The target is the FHA domain-containing protein FhaA from Streptomyces.

Target sequence: MPSAPPPGRPGGYGYPQPAGGQQPPAAPAPGGRTRHWIEINGTRHQISHATLVLGRSTEADVRIDDPGVSRRHCEIRTGTPSTIQDLGSTNGIVVDGQHTTRATLRDGSRIVVGSTTVIYRQAEG

Starting binder sequence: NPSEAEINAYYTRMKGNIKREYKEAKESGEASQKELNEIANAYKTAKRQQKRELREYYRRQAQ

Computed backbone of the complex, before any changes:
Amino acid sequence: MPSAPPPGRPGGYGYPQPAGGQQPPAAPAPGGRTRHWIEINGTRHQISHATLVLGRSTEADVRIDDPGVSRRHCEIRTGTPSTIQDLGSTNGIVVDGQHTTRATLRDGSRIVVGSTTVIYRQAEG
Amino acid sequence: NPSEAEINAYYTRMKGNIKREYKEAKESGEASQKELNEIANAYKTAKRQQKRELREYYRRQAQ
Repeated sequence: MPSAPPPGRPGGYGYPQPAGGQQPPAAPAPGGRTRHWIEINGTRHQISHATLVLGRSTEADVRIDDPGVSRRHCEIRTGTPSTIQDLGSTNGIVVDGQHTTRATLRDGSRIVVGSTTVIYRQAEG
Repeated sequence: NPSEAEINAYYTRMKGNIKREYKEAKESGEASQKELNEIANAYKTAKRQQKRELREYYRRQAQ
């Protein structure tokens, strides 16, 4: 039996879709810096430091108002490649349809925490 | 579509975890009132979500 999906909503695991846009990547911008951000419900949250903590707590870098999300749920660390790590959350994380405690991220990676879908994005410039 | 038992099990666990979070934050003496209020609100939200999902479950059963 494969590992069960994380215990998210009843009757639903996070319903991540395979990451993998069919659109060509944007042309690199001058400057050479990779930009990193996440999208939650259409809202962008820039990742301005090496790490970003997602959670329900007022002390998380990005607060997610979802009772199925732990106060400090997971952490995104930017790099080559960027990664995500579960911080001991109650309900775990699902990345691109896979329940895991750690994963690499690429542009368009889908992360499900509780009932919330988070899209990781990166682009040059 | 989840069964009634699956809905109740999910929310019982979620609410229990939130109650534990509240107790631990309050007993630590380090949580701000804003953080304590957030945890209490999360509990209320979980209760409301459970009630809503149970109502929808029963609506589907009546169809």

All structures and binding outcomes here are computed, and none has been checked by experiment.

The first mutant swaps E to M at position 35, E to D at position 38 and A to G at position 46, all in the binder's second helix. In the starting design, which serves as the template, E35 hydrogen-bonds to target S57 and T58 and forms a salt bridge with R71. E38 pairs with target R56, and A46 rests against P67. With these swaps in place, predicted binding falls, and the template stands. No reliable pose emerges. Removing one acid and shortening another may weaken the hold on the target's arginines, while glycine may loosen the helix.

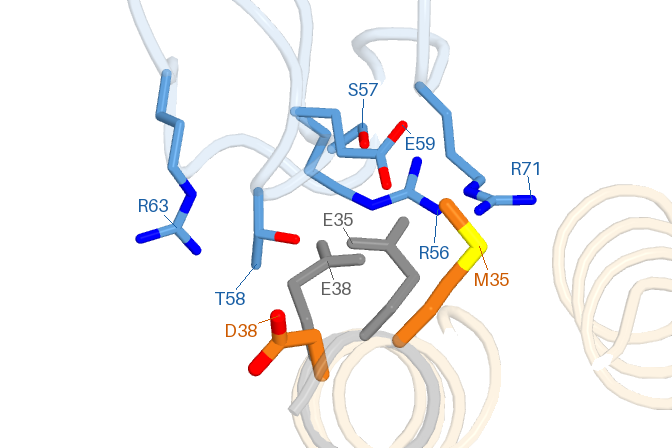
E to M at 35 and E to D at 38, overlaid on the template's pose near target R56, S57, T58 and R71, with old side chains gray, new ones orange and target residues blue. These views use one predicted model apiece and draw its polar contacts as dashes; some don't hold up in repeat predictions, and the text doesn't count them.

The second mutant combines I to M at position 7, I to L at position 39 and Q to F at position 49. I7, in the first helix, grazes target P10, while I39 and Q49, in the second, lie against target R71 and P67, respectively. Predicted affinity goes down sharply, and the swaps are dropped. The model cannot place this binder with confidence. A rigid ring may fit poorly beside P67, though its effect cannot be separated from the others.

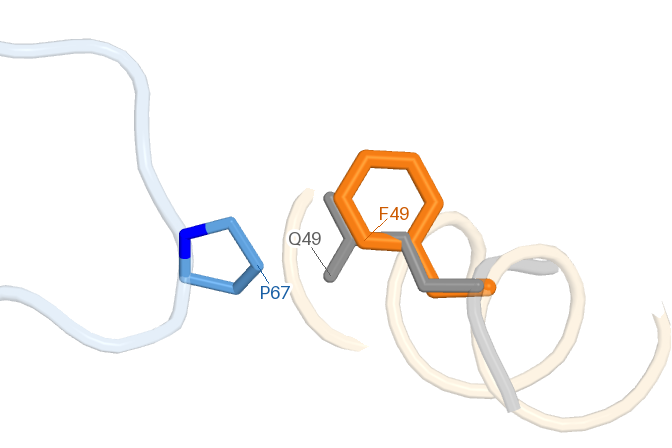
Q to F at 49, overlaid on the template's pose beside target P67.

Next come E to Y at position 6, E to R at position 35 and E to D at position 53. Binder E6 brushes target P10, E35 engages S57, T58 and R71, and E53 forms a salt bridge with R9. Engineered into the template, these swaps greatly loosen predicted binding and are not kept. The pose is uncertain, but an arginine at 35 would face target R71, making charge repulsion a plausible contributor.

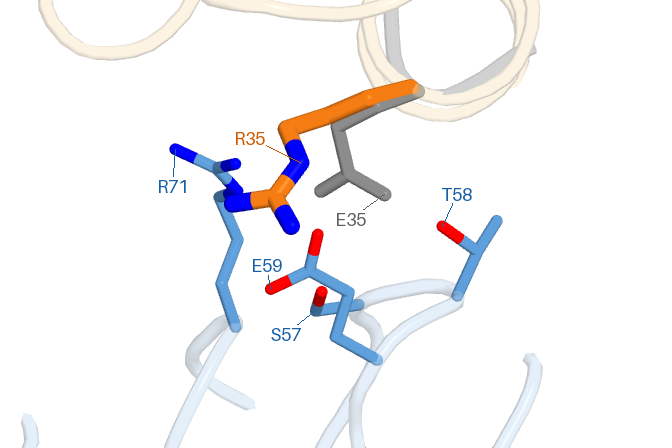
E to R at 35, overlaid on the template's pose near target S57, T58, E59 and R71.

The fourth mutant carries M to S at position 14, E to T at position 35 and Q to M at position 49. M14, in the first helix, covers target P67 and G68, Q49 also meets P67, and E35 has its polar links to S57, T58 and R71. Predicted target engagement improves, and this mutant becomes the template. S14 and M49 both touch P67, while T35 only skims R71. The binder shifts, so that its Y10 hydrogen-bonds to target D66 and to the backbone of G68 and S115. Binder K34 leaves target T58, and binder E38 leaves R56. The newly anchored tyrosine may outweigh these losses, although no one swap can be credited with the shift.

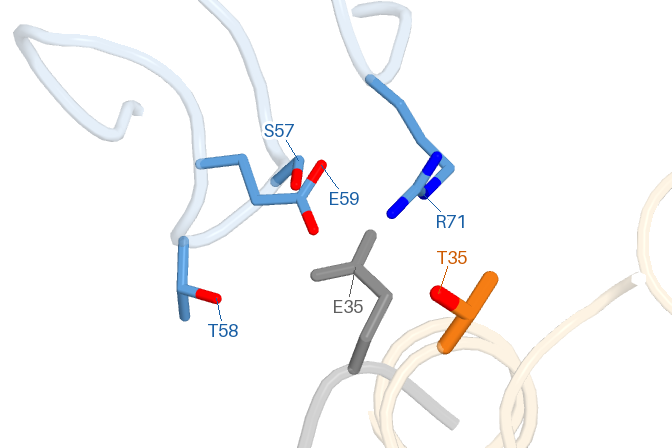
E to T at 35, with target S57, T58, E59 and R71.

The fifth mutant swaps S to L at position 14 and E to Y at position 38. Binder S14 sits against target P67, and E38 now hydrogen-bonds to T58. The mutant is predicted to associate far less readily than the template and is set aside. It has no dependable pose. Tyrosine replaces an acid with a bulky neutral ring, and branched leucine may suit position 14 less well than serine or flexible methionine.

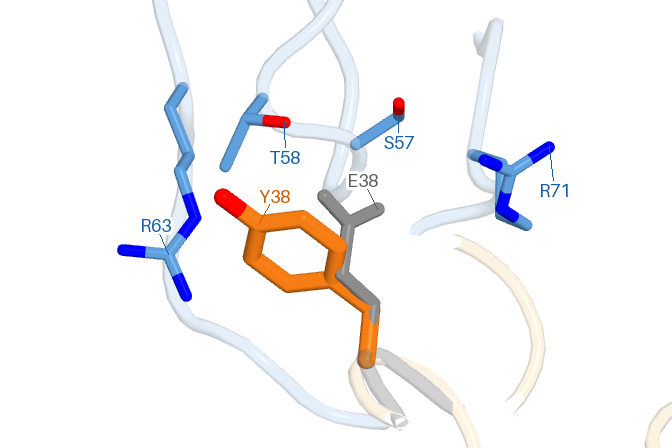
E to Y at 38, overlaid on the template's pose near target S57, T58, R63 and R71.

Two swaps in the first helix follow, Y to N at position 10 and E to Y at position 21. Y10 hydrogen-bonds to target D66, G68 and S115 and lies against G114 and S115. E21 forms a salt bridge with target R56 and touches R71. With both swaps in place, predicted binding falls steeply, and the template is retained. No convincing complex is found. Asparagine probably lacks the reach and flat surface of the tyrosine it replaces, and Y21 offers R56 no countercharge.

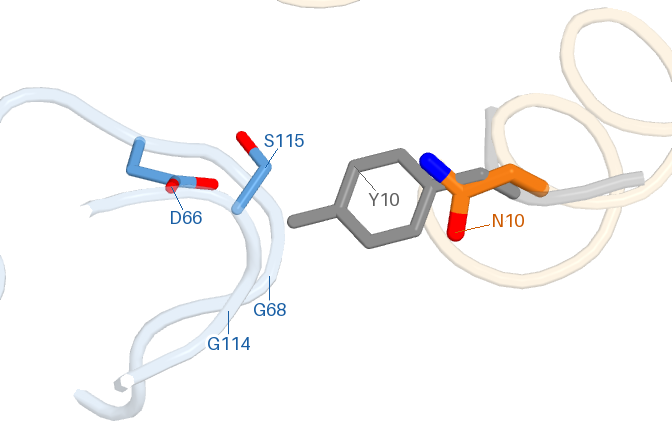
Y to N at 10, overlaid on the template's pose among target D66, G68, G114 and S115.

The seventh mutant pairs R to K at position 20 with T to E at position 35. Binder R20 has no lasting contact with the target, and T35 only skims target R71. Predicted affinity goes down, and neither swap is kept. K20 also stays clear of the target, while the pose shifts and binder E35 and E21 both form salt bridges with R71. Added salt bridges thus do not guarantee a better prediction, and the contacts alone do not explain the decline.

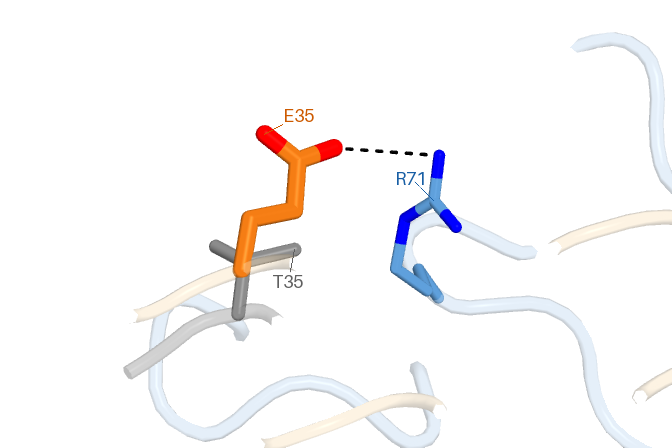
T to E at 35, with target R71.

The eighth mutant swaps N to P at position 17, where the binder's first helix lightly touches target T90 and N91. Introduced into the template, the proline greatly loosens predicted binding and is dropped. The model settles on no trustworthy pose. Since the original contact is marginal, the likelier cause is structural: proline lacks a backbone NH and can kink the helix that carries binder Y10 and E21.

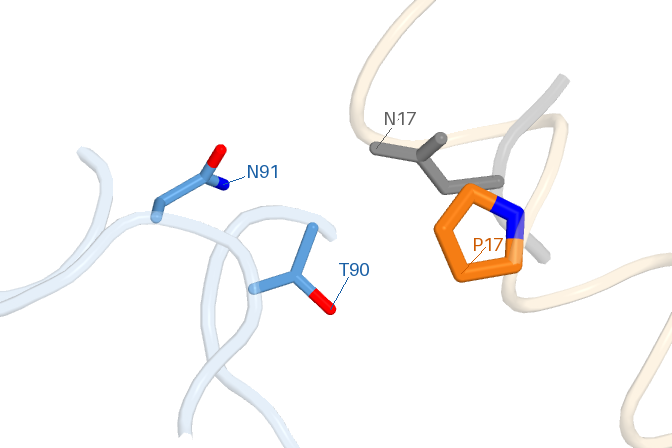
N to P at 17, with target T90 and N91.

The ninth mutant combines Y to W at position 11 with E to F at position 21. Binder Y11 lies against target P67, and E21 pairs with R56 and touches R71. Predicted engagement is much reduced, and the template stands. The binder's placement is again uncertain. Both mutants with an aromatic at 21 fare badly, consistent with a need for an acid near R56, but each has a second swap, and tryptophan may itself crowd P67.

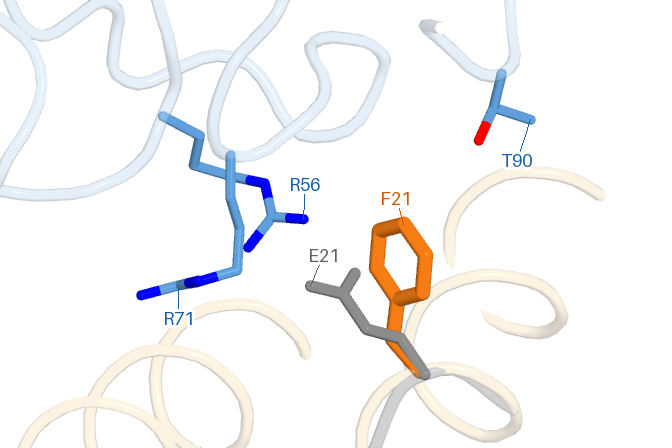
E to F at 21, overlaid on the template's pose near target R56, R71 and T90.

The tenth mutant carries I to V at position 18, I to K at position 39 and A to P at position 42. These binder residues lie against target P67, R71 and R56, respectively. The mutant is expected to associate far less readily and is set aside. No firm pose is available. Valine could leave a gap at P67, lysine could repel R71, and proline could distort the second helix.

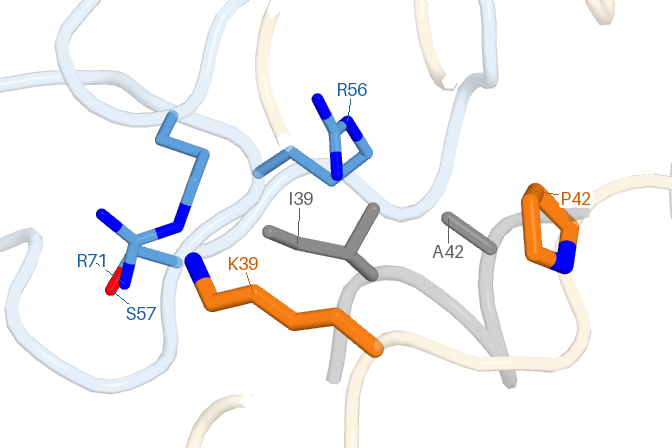
I to K at 39 and A to P at 42, overlaid on the template's pose near target R56, S57 and R71.

The next swaps are R to K at position 13 and A to D at position 42. Binder R13 brushes target N91, and A42 rests against R56. With this pair in place, predicted binding rises, and the mutant becomes the template. K13 hydrogen-bonds to N91, and D42 adds a salt bridge to its packing against R56. The pose shifts too: binder Y10 meets target G68, S14 hydrogen-bonds to the G68 backbone, and I18 reaches R56. A short acid seems well suited to a position already close to the arginine, although K13 may share the credit.

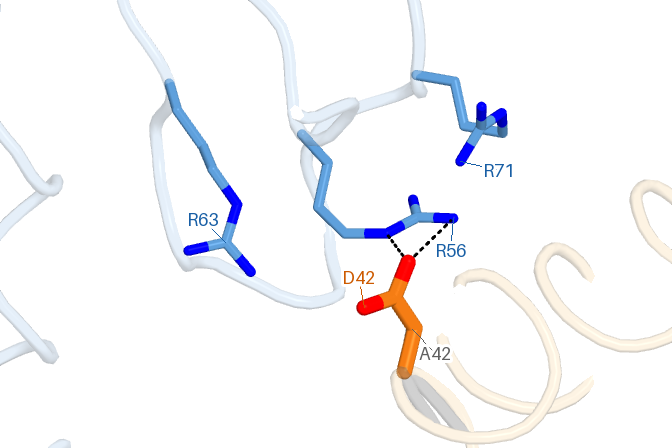
A to D at 42, with the old binder overlaid on the new pose, near target R56, R63 and R71.

The twelfth mutant swaps T to S at position 45, where the second helix grazes target D65. Predicted affinity goes up, and S45 is carried forward. Serine keeps the hydroxyl, sheds a methyl group and touches D65 just as lightly. The gain belongs to this swap, but the contacts do not account for it.

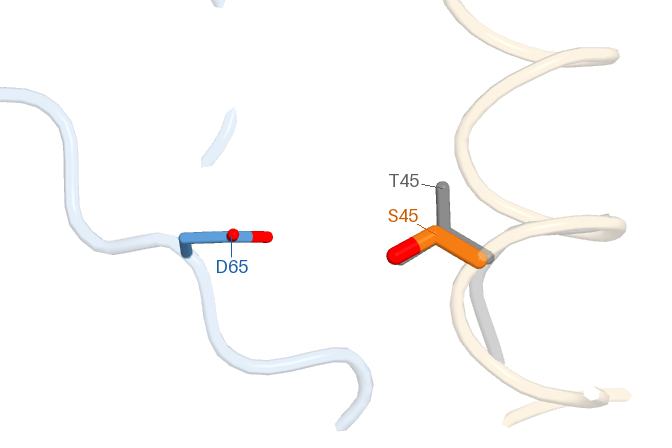
T to S at 45, with target D65.

The thirteenth mutant pairs P to M at position 2 with S to N at position 14. P2, in the binder's N-terminal loop, makes no persistent target contact, and S14 sits against target P67. Built into the template, these swaps tighten predicted binding, and both are adopted. M2 likewise has no stable contact, whereas N14 lies against P67 and G68 and hydrogen-bonds to target N91. Binder Y10 loses its packing against G68, and binder N17 leaves T90. The amide of N14, which spans two target loops, is the likelier source of the gain, though it is not tested alone.

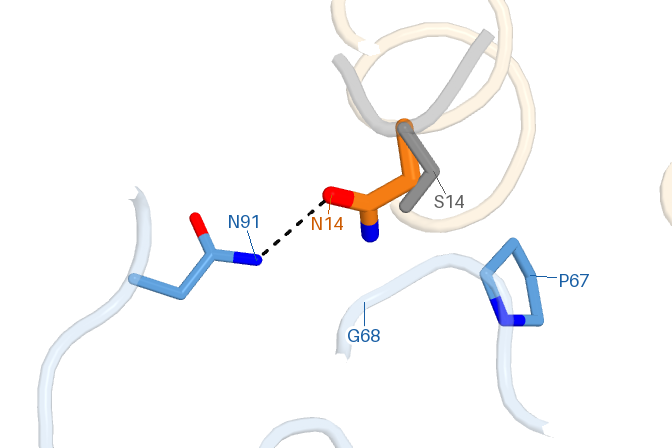
S to N at 14, with target P67, G68 and N91.

The fourteenth mutant swaps Y to E at position 11 and K to F at position 13. Binder Y11 lies against target P67, and K13 by now only brushes N91. Predicted engagement is greatly reduced, and the template is retained. The model yields no reliable pose. Glutamate removes an aromatic face well suited to proline, and phenylalanine puts a nonpolar ring beside polar N91, so either could be responsible.

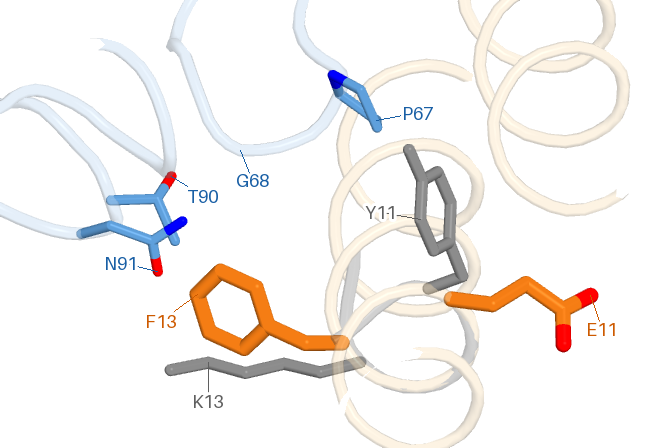
K to F at 13 and Y to E at 11, overlaid on the template's pose near target P67, G68, T90 and N91.

The fifteenth mutant swaps I to L at position 39, where the binder leans on target R71. It is predicted to associate about as readily as the template, which stays unchanged. L39 keeps the contact, and binder K34 gains a salt bridge with target E59 to no evident benefit. Either aliphatic side chain seems adequate here, which suggests that the second mutant's decline comes from its other swaps, although the template has changed since.

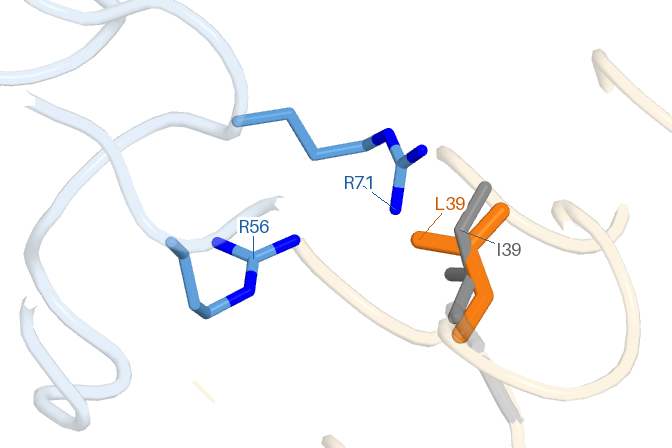
I to L at 39, with target R56 and R71.

The sixteenth mutant swaps E to G at position 38. Binder E38 lies against target T58, hydrogen-bonds to it and forms a salt bridge with R71. With glycine in place, predicted binding falls steeply, and the swap is dropped. No credible pose remains. This lone swap shows that the position matters to the prediction, probably through its polar contacts, though glycine may also destabilize the helix.

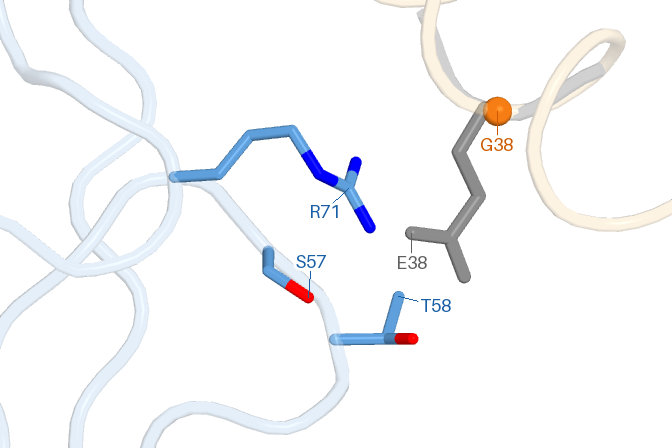
E to G at 38, overlaid on the template's pose near target S57, T58 and R71.

The best design overall is the thirteenth mutant, which has a confidently modelled interface and far better predicted binding than the start. It differs from the start at M2, K13, N14, T35, D42, S45 and M49.

Final binder sequence: NMSEAEINAYYTKNKGNIKREYKEAKESGEASQKTLNEIANDYKSAKRMQKRELREYYRRQAQ

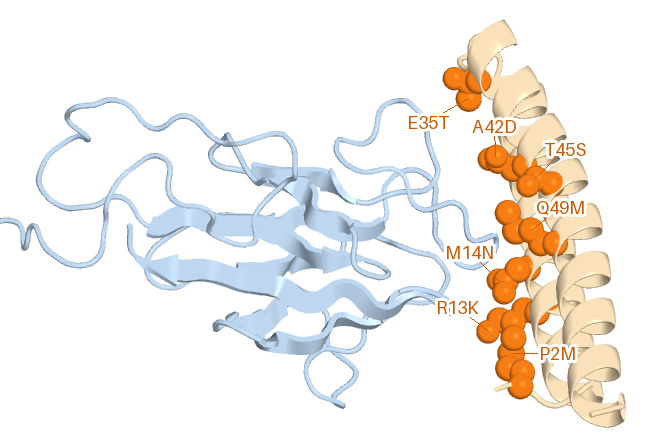
The final complex, with the target pale blue, the binder pale orange and side chains that differ from the start as orange spheres.

Against this target, the predictions favor two intact helices presenting acids to the target's arginines and a snug surface around its P67. Binder E21 and D42 pair with target R56, while E38 links T58 and R71, beside isoleucine or leucine at 39. Binder Y10 anchors at target D66, G68 and S115, and the polar N14 joins P67 and G68 to N91. Binder Y11, I18, A46 and M49 provide the largely nonpolar cover for P67. Serine is favored over threonine at 45 and, less certainly, threonine over glutamate at 35.

The clearest swaps to avoid are proline at 17 and glycine at 38, each tested alone. Mutants with several swaps also argue, more tentatively, against proline at 42, positive charge at 35 or 39, aromatics in place of the acids at 21 and 38, and replacing the tyrosines at 10 and 11.